# Designing an antibody Fv against a bacterial tetratricopeptide repeat protein

Target sequence: EDLSPSINLAHAYNAIGGVYDLLEKDSKSFEYYQKALKQFKIYGNLKAQALAYNNLGLLMQRQGNIKDALDFMLQAQEIFESEQEV

Starting heavy (HC) and light (LC) chains, each numbered sequentially: VH: EVKLEESGGGLVQPGGSMKLSCATSGFPFNIFEIDWVRQSPEKGLEWVAEIWIFGPLSATYYAESVKGRFTISRDDSKRRVYLQMNTLRAEDTGIYYCTGDPLLGPYFLYWGQGTLVTVSA VL: DVVMTQTPLSLPVSLGNQASISCRSSQSLVYDEGNSVLHWYLQKPGQSPKLLIYKVSNRESGVPDRFSGSGSGTDFTLKISRVEAEDLGVYFCSQPLHDPPTFGSGTKLEIK

A model of the two together, with the target as the first chain:
Amino acid sequence: EDLSPSINLAHAYNAIGGVYDLLEKDSKSFEYYQKALKQFKIYGNLKAQALAYNNLGLLMQRQGNIKDALDFMLQAQEIFESEQEV
Amino acid sequence: EVKLEESGGGLVQPGGSMKLSCATSGFPFNIFEIDWVRQSPEKGLEWVAEIWIFGPLSATYYAESVKGRFTISRDDSKRRVYLQMNTLRAEDTGIYYCTGDPLLGPYFLYWGQGTLVTVSA
Amino acid sequence: DVVMTQTPLSLPVSLGNQASISCRSSQSLVYDEGNSVLHWYLQKPGQSPKLLIYKVSNRESGVPDRFSGSGSGTDFTLKISRVEAEDLGVYFCSQPLHDPPTFGSGTKLEIK
Repeated sequence: EDLSPSINLAHAYNAIGGVYDLLEKDSKSFEYYQKALKQFKIYGNLKAQALAYNNLGLLMQRQGNIKDALDFMLQAQEIFESEQEV
Repeated sequence: EVKLEESGGGLVQPGGSMKLSCATSGFPFNIFEIDWVRQSPEKGLEWVAEIWIFGPLSATYYAESVKGRFTISRDDSKRRVYLQMNTLRAEDTGIYYCTGDPLLGPYFLYWGQGTLVTVSA
Repeated sequence: DVVMTQTPLSLPVSLGNQASISCRSSQSLVYDEGNSVLHWYLQKPGQSPKLLIYKVSNRESGVPDRFSGSGSGTDFTLKISRVEAEDLGVYFCSQPLHDPPTFGSGTKLEIK
């Protein structure tokens, strides 16, 4: 049964996104990375959010969307830099 | 500074259509979320729909009560998000707010002033 | 849908006194061991809602420290230690965890 949303579910979504990324199934990869990010945002897990942003950036880069890829990766960098704050 | 401004509300008959607009500005990247939340005396605050914006990519989700009747769309050149409302019913009456956040903050962080939609014969 | 129940629905209070508002959810708002998520909003007369407290106890920027939130699981409380005139309005709790996100029916804080 799919219980209440949990951190484990979020990580599972991210892993599925990664598998679709390796298969170059871009639409499905995006779908699952976005589902993971939505969960991580609710929990406030900044490190996991930054990783999801970076994964989305790599997906965008593979699609040739270089400006958007940079935006995602810069967002990830800002999150990692803010990790040191309470 | 993030700003959200709704427009497009008014009076409409049951079965009619209406398109709401949310002007967005101030997000630092083209990576953010916009939600529509409506408020009525009968049901209070009720989430309606959301769009997640990831550069050229987006994901949309809808409340069951509006699925199939309402559609969110985006126009990046105008920095607007739209809510197309079709087959309107009396229970859709309320003040419609667009809300947003830059994905690092909590849900429903920034709110516009709202636009009134009245569905009445 | 997760039902959010607030009590009281109307709370008359004298200025300077403490106010306490309860919010109960029909399902647990725990997202991992020991951590719950619930937000509080204030809607002042004629205005849209504005975020006050996020993730149970965190004050949004600009929110005075007389506001505090607490609770876990299904039971949550917002306290105002010394009510001021600017605190008047309707307070809503909201859960973002379960789809769809839902709001409480509101508690109207008014001067006695």

All structures and binding effects here are computed rather than measured, so they may be mistaken.

## HC leucine 103 to glutamine

This change is predicted to improve binding, and the variant becomes the reference. In CDR-H3, Leu103 packs against target Tyr53 and makes a backbone hydrogen bond to target Gln49, whereas Gln103 only grazes Gln49.

The gain may come from the loop resettling: HC Pro106 now meets target Ile42 and Gly44, and HC Leu104 trades target Ile79 for Lys41. However, HC Asp101 loses its salt bridge to that lysine.

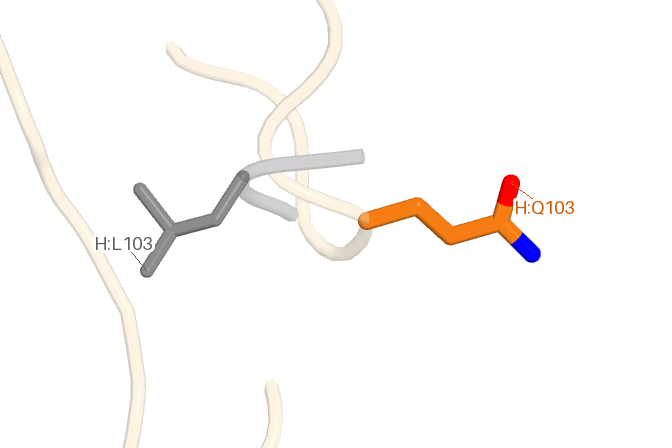
HC leucine 103 to glutamine, with old side chains gray, new ones orange and target residues blue throughout, though none is close enough to draw here. These views use one predicted model apiece and draw its polar contacts as dashes; only those that persist from model to model count as bonds in the text.

## HC isoleucine 31 to leucine, phenylalanine 54 to alanine and alanine 59 to glutamine

Predicted affinity decreases sharply, and no reliable pose emerges. In the reference, Phe54 of CDR-H2 covers target Phe30, Gln34, Leu37, Leu56 and Phe72, a mostly hydrophobic patch that alanine would leave underfilled. The other changes could also matter, since Ile31 rests on target Phe72 and Gln75, and Ala59 on target Phe30 and Gln34.

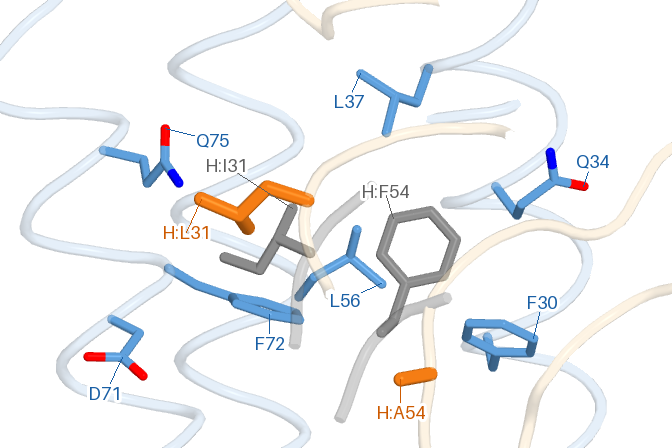
HC phenylalanine 54 to alanine and isoleucine 31 to leucine, overlaid on the reference pose by target Phe30, Leu37 and Phe72.

## HC glycine 55 to leucine and proline 106 to asparagine

This pair is expected to hurt badly, and the model cannot place the antibody with confidence. Gly55 sits just off target Asp68 and Phe72, where leucine may not fit. Pro106 lies against target Ile42 and Gly44, and its ring restrains CDR-H3 in a way asparagine cannot.

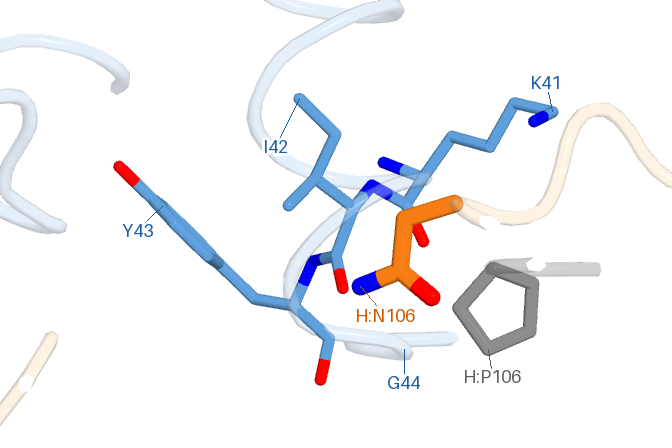
HC proline 106 to asparagine, overlaid on the reference pose by target Lys41, Ile42, Tyr43 and Gly44.

## HC asparagine 30 to isoleucine and LC tyrosine 31 to valine

The modelled interface deteriorates severely, leaving no trustworthy pose. HC Asn30 in CDR-H1 hydrogen-bonds to target Asp68 and Asp71, which an isoleucine side chain cannot do. LC Tyr31 in CDR-L1 packs against target Tyr43, and valine is probably too short to stand in.

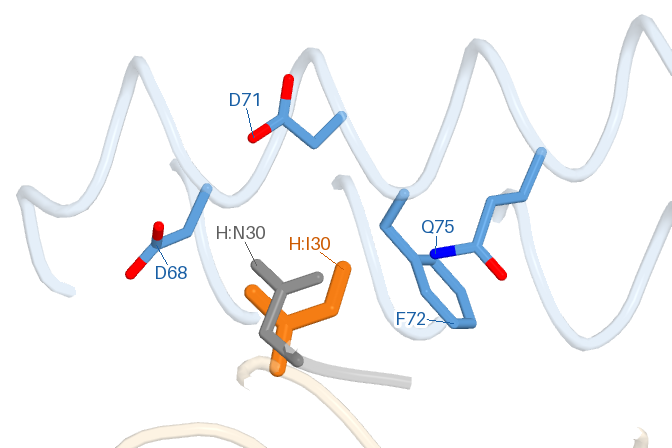
HC asparagine 30 to isoleucine, near target Asp68 and Asp71.

## HC asparagine 30 to glutamine, alanine 59 to tyrosine and leucine 104 to glycine

The variant is a much poorer predicted binder, with no dependable pose. Glutamine keeps the amide of Asn30 but may overshoot the target's aspartates. Tyrosine adds bulk where Ala59 already touches the target, and glycine removes the side chain that Leu104 lays against target Lys41 and Tyr53. Any of these could be responsible.

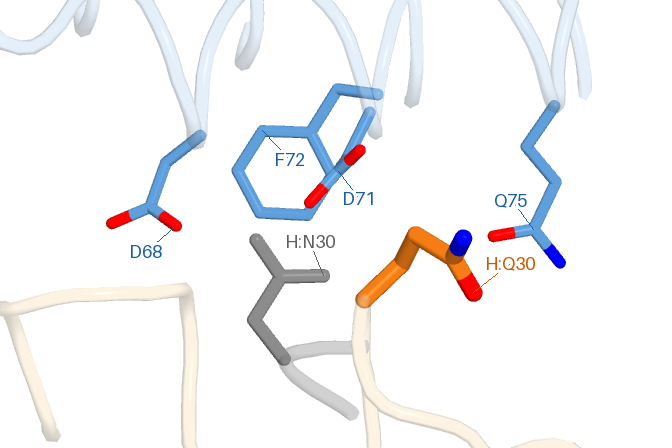
HC asparagine 30 to glutamine, near target Asp68, Asp71 and Gln75.

## HC isoleucine 31 to arginine, phenylalanine 54 to tyrosine and proline 56 to threonine; LC tyrosine 31 to arginine

Together these are predicted to impair binding, despite new polar contacts. HC Arg31 forms a salt bridge with target Asp71, HC Tyr54 hydrogen-bonds to target Gln34, and HC Thr56 to target Asn65. LC Arg31 bonds to the backbone of target Ile42 and Tyr43.

Meanwhile, HC Trp52 loses target Leu37 and HC Leu104 loses target Tyr53. The added bonds may not repay the lost packing and the cost of stripping water from polar groups.

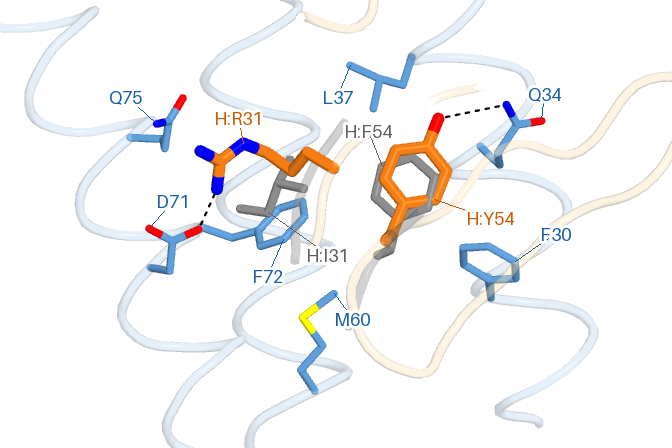
HC phenylalanine 54 to tyrosine and isoleucine 31 to arginine, with target Phe30, Gln34, Asp71 and Phe72.

## HC phenylalanine 54 to leucine and leucine 104 to phenylalanine; LC leucine 97 to isoleucine

Predicted affinity increases, making this the new reference. HC Leu54 holds the same patch as phenylalanine, apart from target Leu56, so an aromatic ring seems unnecessary there. HC Phe104 stays on target Tyr53 but gives up Lys41 and Gln49. LC Ile97 keeps target Pro5 and loses Tyr43.

Since each changed residue sheds contacts, the gain may arise elsewhere: HC Tyr61 reaches target Lys38, and LC Tyr31 reaches target Pro5 and Ser6.

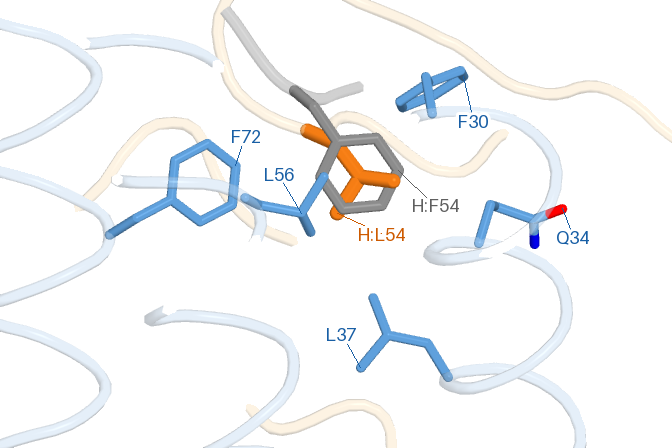
HC phenylalanine 54 to leucine, among target Phe30, Gln34, Leu37, Leu56 and Phe72.

## HC phenylalanine 29 to tyrosine and proline 106 to glycine

These changes are expected to hurt considerably. Phe29 packs against target Asp71, Leu74 and Gln75, while Tyr29 shifts to Asp71 and Phe72. Gly106 gives up proline's hold on target Ile42, Tyr43 and Gly44, and merely brushes Lys38. HC Ile31, Trp52 and Leu54 also lose contacts, suggesting a wider loosening.

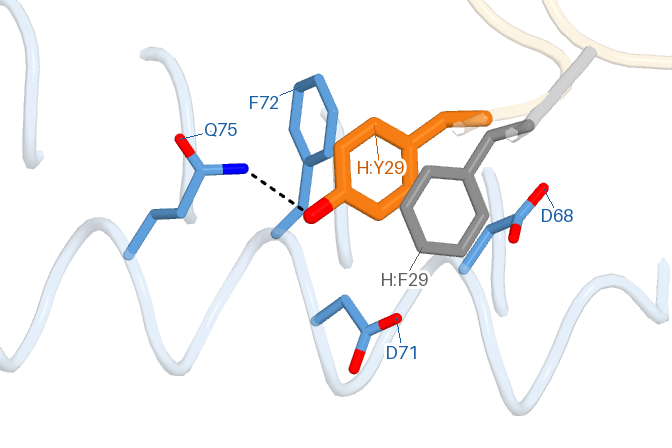
HC phenylalanine 29 to tyrosine, with the old binder overlaid on the new pose by target Asp71, Phe72 and Gln75.

## HC phenylalanine 29 to tyrosine and proline 106 to leucine

Predicted binding is again far weaker than the reference's, now without a credible pose. Leucine offers hydrophobic bulk for target Ile42 and Tyr43 but lacks proline's backbone constraint. Because Tyr29 appears in both variants, its hydroxyl remains just as plausible a cause.

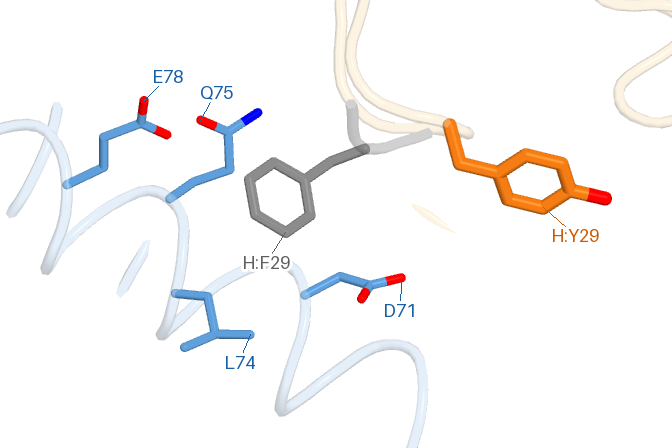
HC phenylalanine 29 to tyrosine, near target Asp71, Leu74, Gln75 and Glu78.

## HC leucine 109 to alanine and LC isoleucine 97 to leucine

The modelled interface improves, and both changes are carried forward. Restoring LC Leu97 in CDR-L3 recovers target Tyr43 alongside Pro5, so leucine's shape may suit this spot better than isoleucine's.

HC position 109 has no lasting target contact with either residue, but could influence how CDR-H3 sits. In that loop, Phe104 gains target Ile79, and Tyr107 and the Gly105 backbone engage target Lys41, although Pro106 leaves target Ile42 and Gly44.

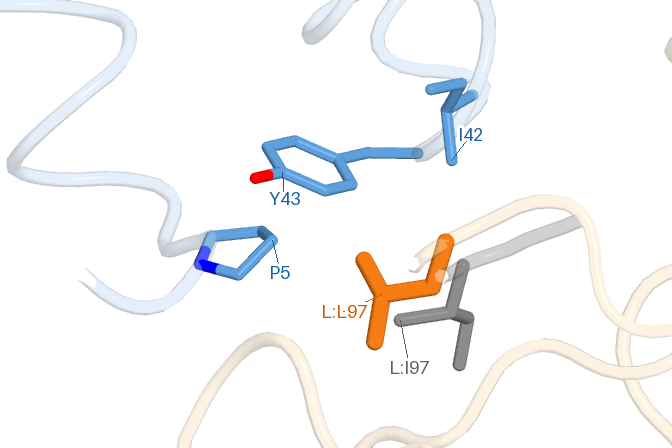
LC isoleucine 97 to leucine, beside target Pro5, Ile42 and Tyr43.

## HC glutamate 50 to tyrosine and LC tyrosine 31 to threonine

This variant is predicted to impair binding severely, and its pose is unresolved. HC Tyr50 cannot reproduce glutamate's salt bridge to target Lys38. LC Tyr31 packs on target Tyr43 and shares a backbone hydrogen bond with target Ile7. Threonine, like valine earlier, probably lacks the reach for that packing.

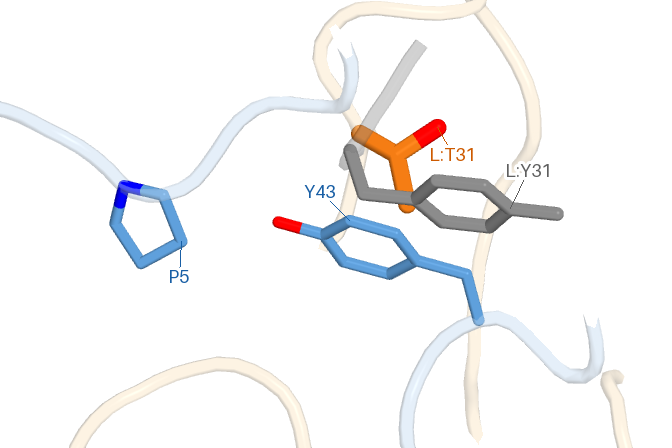
LC tyrosine 31 to threonine, overlaid on the reference pose by target Pro5 and Tyr43.

## HC phenylalanine 104 to valine and glycine 105 to tyrosine; LC valine 37 to tyrosine

Predicted affinity drops steeply, with no convincing placement. Valine would cover less of target Tyr53, Gln75 and Ile79 than HC Phe104 does. HC Gly105 hydrogen-bonds through its backbone to target Lys41, an approach a bulky ring could obstruct. LC Val37 lies just within reach of target Ile42, so tyrosine might crowd that site too.

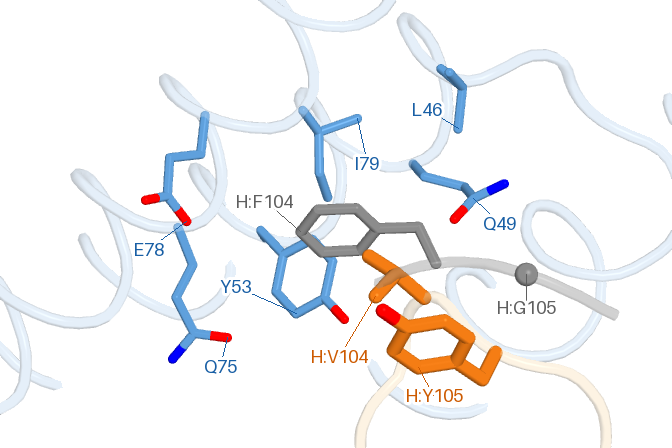
HC phenylalanine 104 to valine and glycine 105 to tyrosine, near target Tyr53, Gln75 and Ile79.

## HC proline 56 to isoleucine, serine 58 to asparagine and aspartate 101 to asparagine

Predicted binding is essentially unchanged, so the reference stays. Ile56 exchanges proline's packing on target Met60 and Asp68 for a backbone hydrogen bond to Asp68, made possible by a free backbone NH. Positions 58 and 101 only skim target Phe30 and Lys41, respectively, before and after. The new bond may be offset by HC Phe104 losing target Tyr53 and HC Gly105 losing target Lys41.

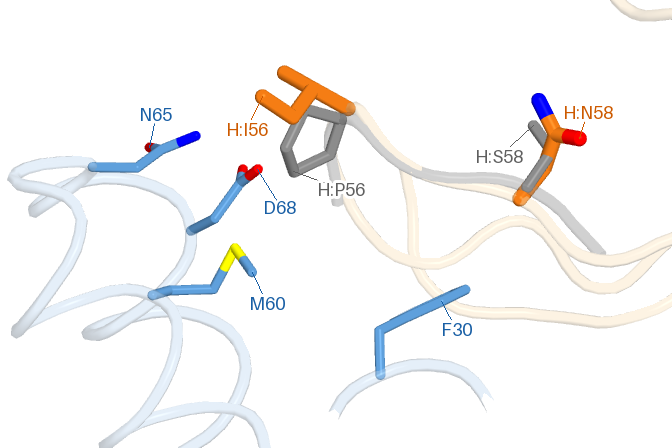
HC proline 56 to isoleucine and serine 58 to asparagine, with target Phe30, Met60, Asn65 and Asp68.

## HC proline 28 to glutamine and proline 56 to serine

This pair is expected to help, and it enters the reference. Ser56 makes the backbone bond to target Asp68 and adds side-chain hydrogen bonds to Asn65 and Asp68, while HC Leu57 takes over the packing on target Met60.

Position 28 goes from a glancing contact with target Gln75 to no steady one, so serine is the likelier contributor. Threonine also reached target Asn65 earlier, but alongside other changes that may have masked any benefit.

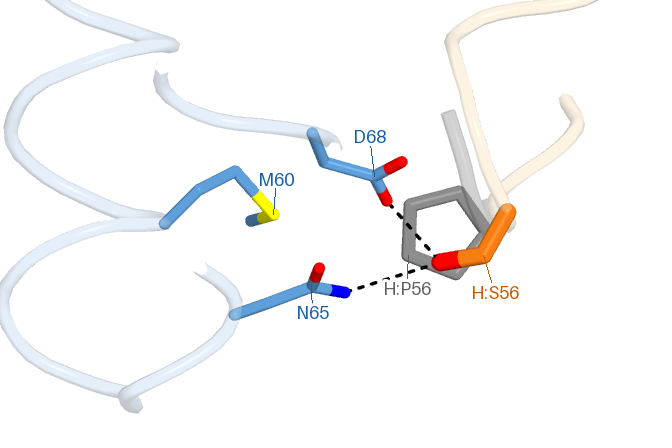
HC proline 56 to serine, beside target Met60, Asn65 and Asp68.

## HC isoleucine 31 to arginine, glycine 55 to asparagine and serine 58 to alanine

The result is a far poorer predicted binder. Arg31 keeps most of isoleucine's packing and adds a salt bridge to target Asp71 and a hydrogen bond to Gln75. Asn55 bonds to target Asp68 and Asp71, while position 58 stays marginal.

The contacts do not readily explain so large a fall, though HC Glu33, Leu54 and Tyr61 each lose some packing. Burying arginine or replacing a flexible glycine may carry a hidden cost.

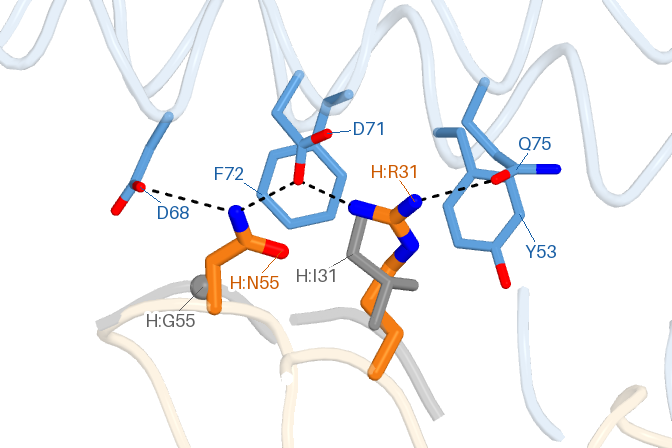
HC isoleucine 31 to arginine and glycine 55 to asparagine, with target Tyr53, Asp68, Asp71, Phe72 and Gln75.

## HC phenylalanine 32 to threonine and tyrosine 107 to leucine

The modelled interface is about as good as before, and the reference stands. Neither residue at position 32 holds the target. Leu107 keeps tyrosine's contacts with target Lys41 and Ile42 but loses Lys38. Other shifts appear to balance out: LC Asp99 gains a salt bridge to target Lys38, while HC Gly105 loses its bond to target Lys41.

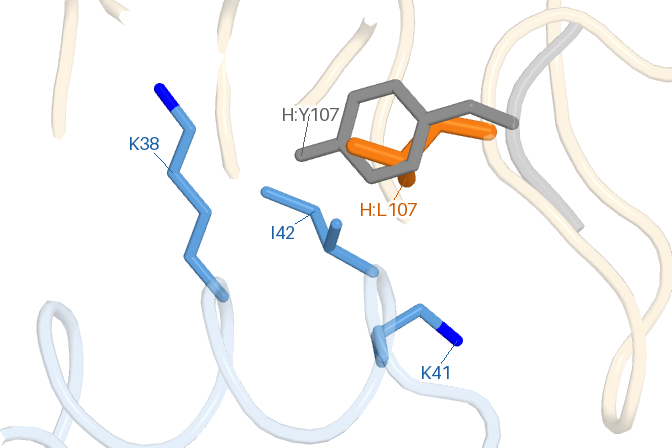
HC tyrosine 107 to leucine, beside target Lys38, Lys41 and Ile42.

## HC phenylalanine 32 to threonine, proline 102 to arginine and tyrosine 107 to leucine; LC leucine 97 to glutamate

This combination is predicted to improve binding and becomes the reference. HC Arg102 makes a backbone hydrogen bond to target Lys41, where proline had no steady contact. LC Glu97 replaces packing on target Pro5 and Tyr43 with hydrogen bonds to Ser6 and Tyr43.

HC Thr32 remains off the target, and HC Leu107 packs only on target Lys38. That pair was neutral by itself, which points to Arg102, Glu97 or their interplay with it.

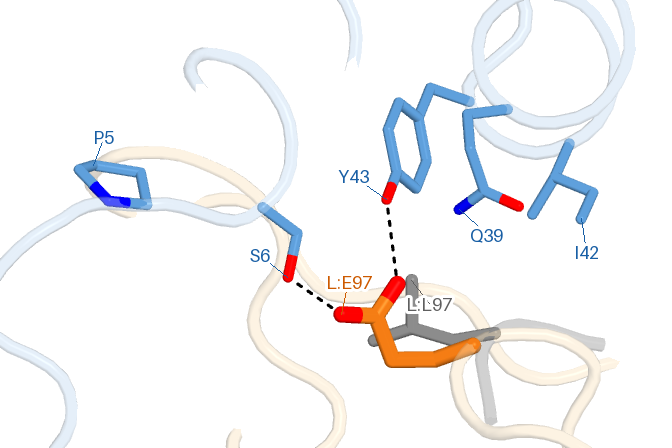
LC leucine 97 to glutamate, near target Pro5, Ser6 and Tyr43.

## What the predictions favor for this target

This last variant is the best overall, a far better predicted binder than the start, with a confidently modelled interface.

Final sequences: VH: EVKLEESGGGLVQPGGSMKLSCATSGFQFNITEIDWVRQSPEKGLEWVAEIWILGSLSATYYAESVKGRFTISRDDSKRRVYLQMNTLRAEDTGIYYCTGDRQFGPLFAYWGQGTLVTVSA VL: DVVMTQTPLSLPVSLGNQASISCRSSQSLVYDEGNSVLHWYLQKPGQSPKLLIYKVSNRESGVPDRFSGSGSGTDFTLKISRVEAEDLGVYFCSQPEHDPPTFGSGTKLEIK

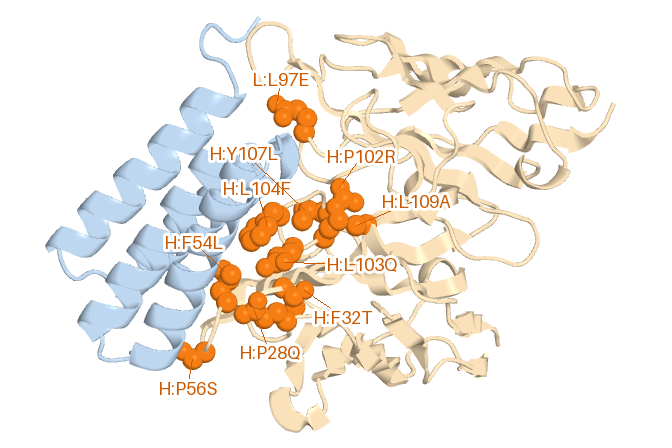
The final complex, with the target pale blue, the binder pale orange and side chains that differ from the start as orange spheres.

Most changes were tested in groups, so these preferences are inferences. The predictions favor hydrophobic side chains on the target's helical faces: HC Leu54 and Leu57 around target Phe30, Met60 and Phe72, HC Ile31 on target Tyr53 and Phe72, and HC Phe104 on target Tyr53 and Ile79.

Small polar residues suit the nearby acidic edge, with HC Ser56 bonding to target Asn65 and Asp68, and HC Asn30 to target Asp71. Target Lys38 and Lys41 take acidic partners (HC Glu50, LC Asp99 and HC Asp101), packing from HC Trp52 and, for Lys41, bonds from the CDR-H3 backbone. HC Gln103 ends up bonding to target Gln75 and Glu78. Around target Tyr43, the models favor aromatic LC Tyr31 and hydrogen-bonding LC Glu97.

The predictions discourage very small residues at HC 54 and 104, bulk at HC 55, 59 and 105, tyrosine at HC 29, and replacing HC Asn30, Ile31, Glu50 or Pro106, or LC Tyr31. Extra polar contacts alone do not ensure better predicted binding, especially when existing packing is lost.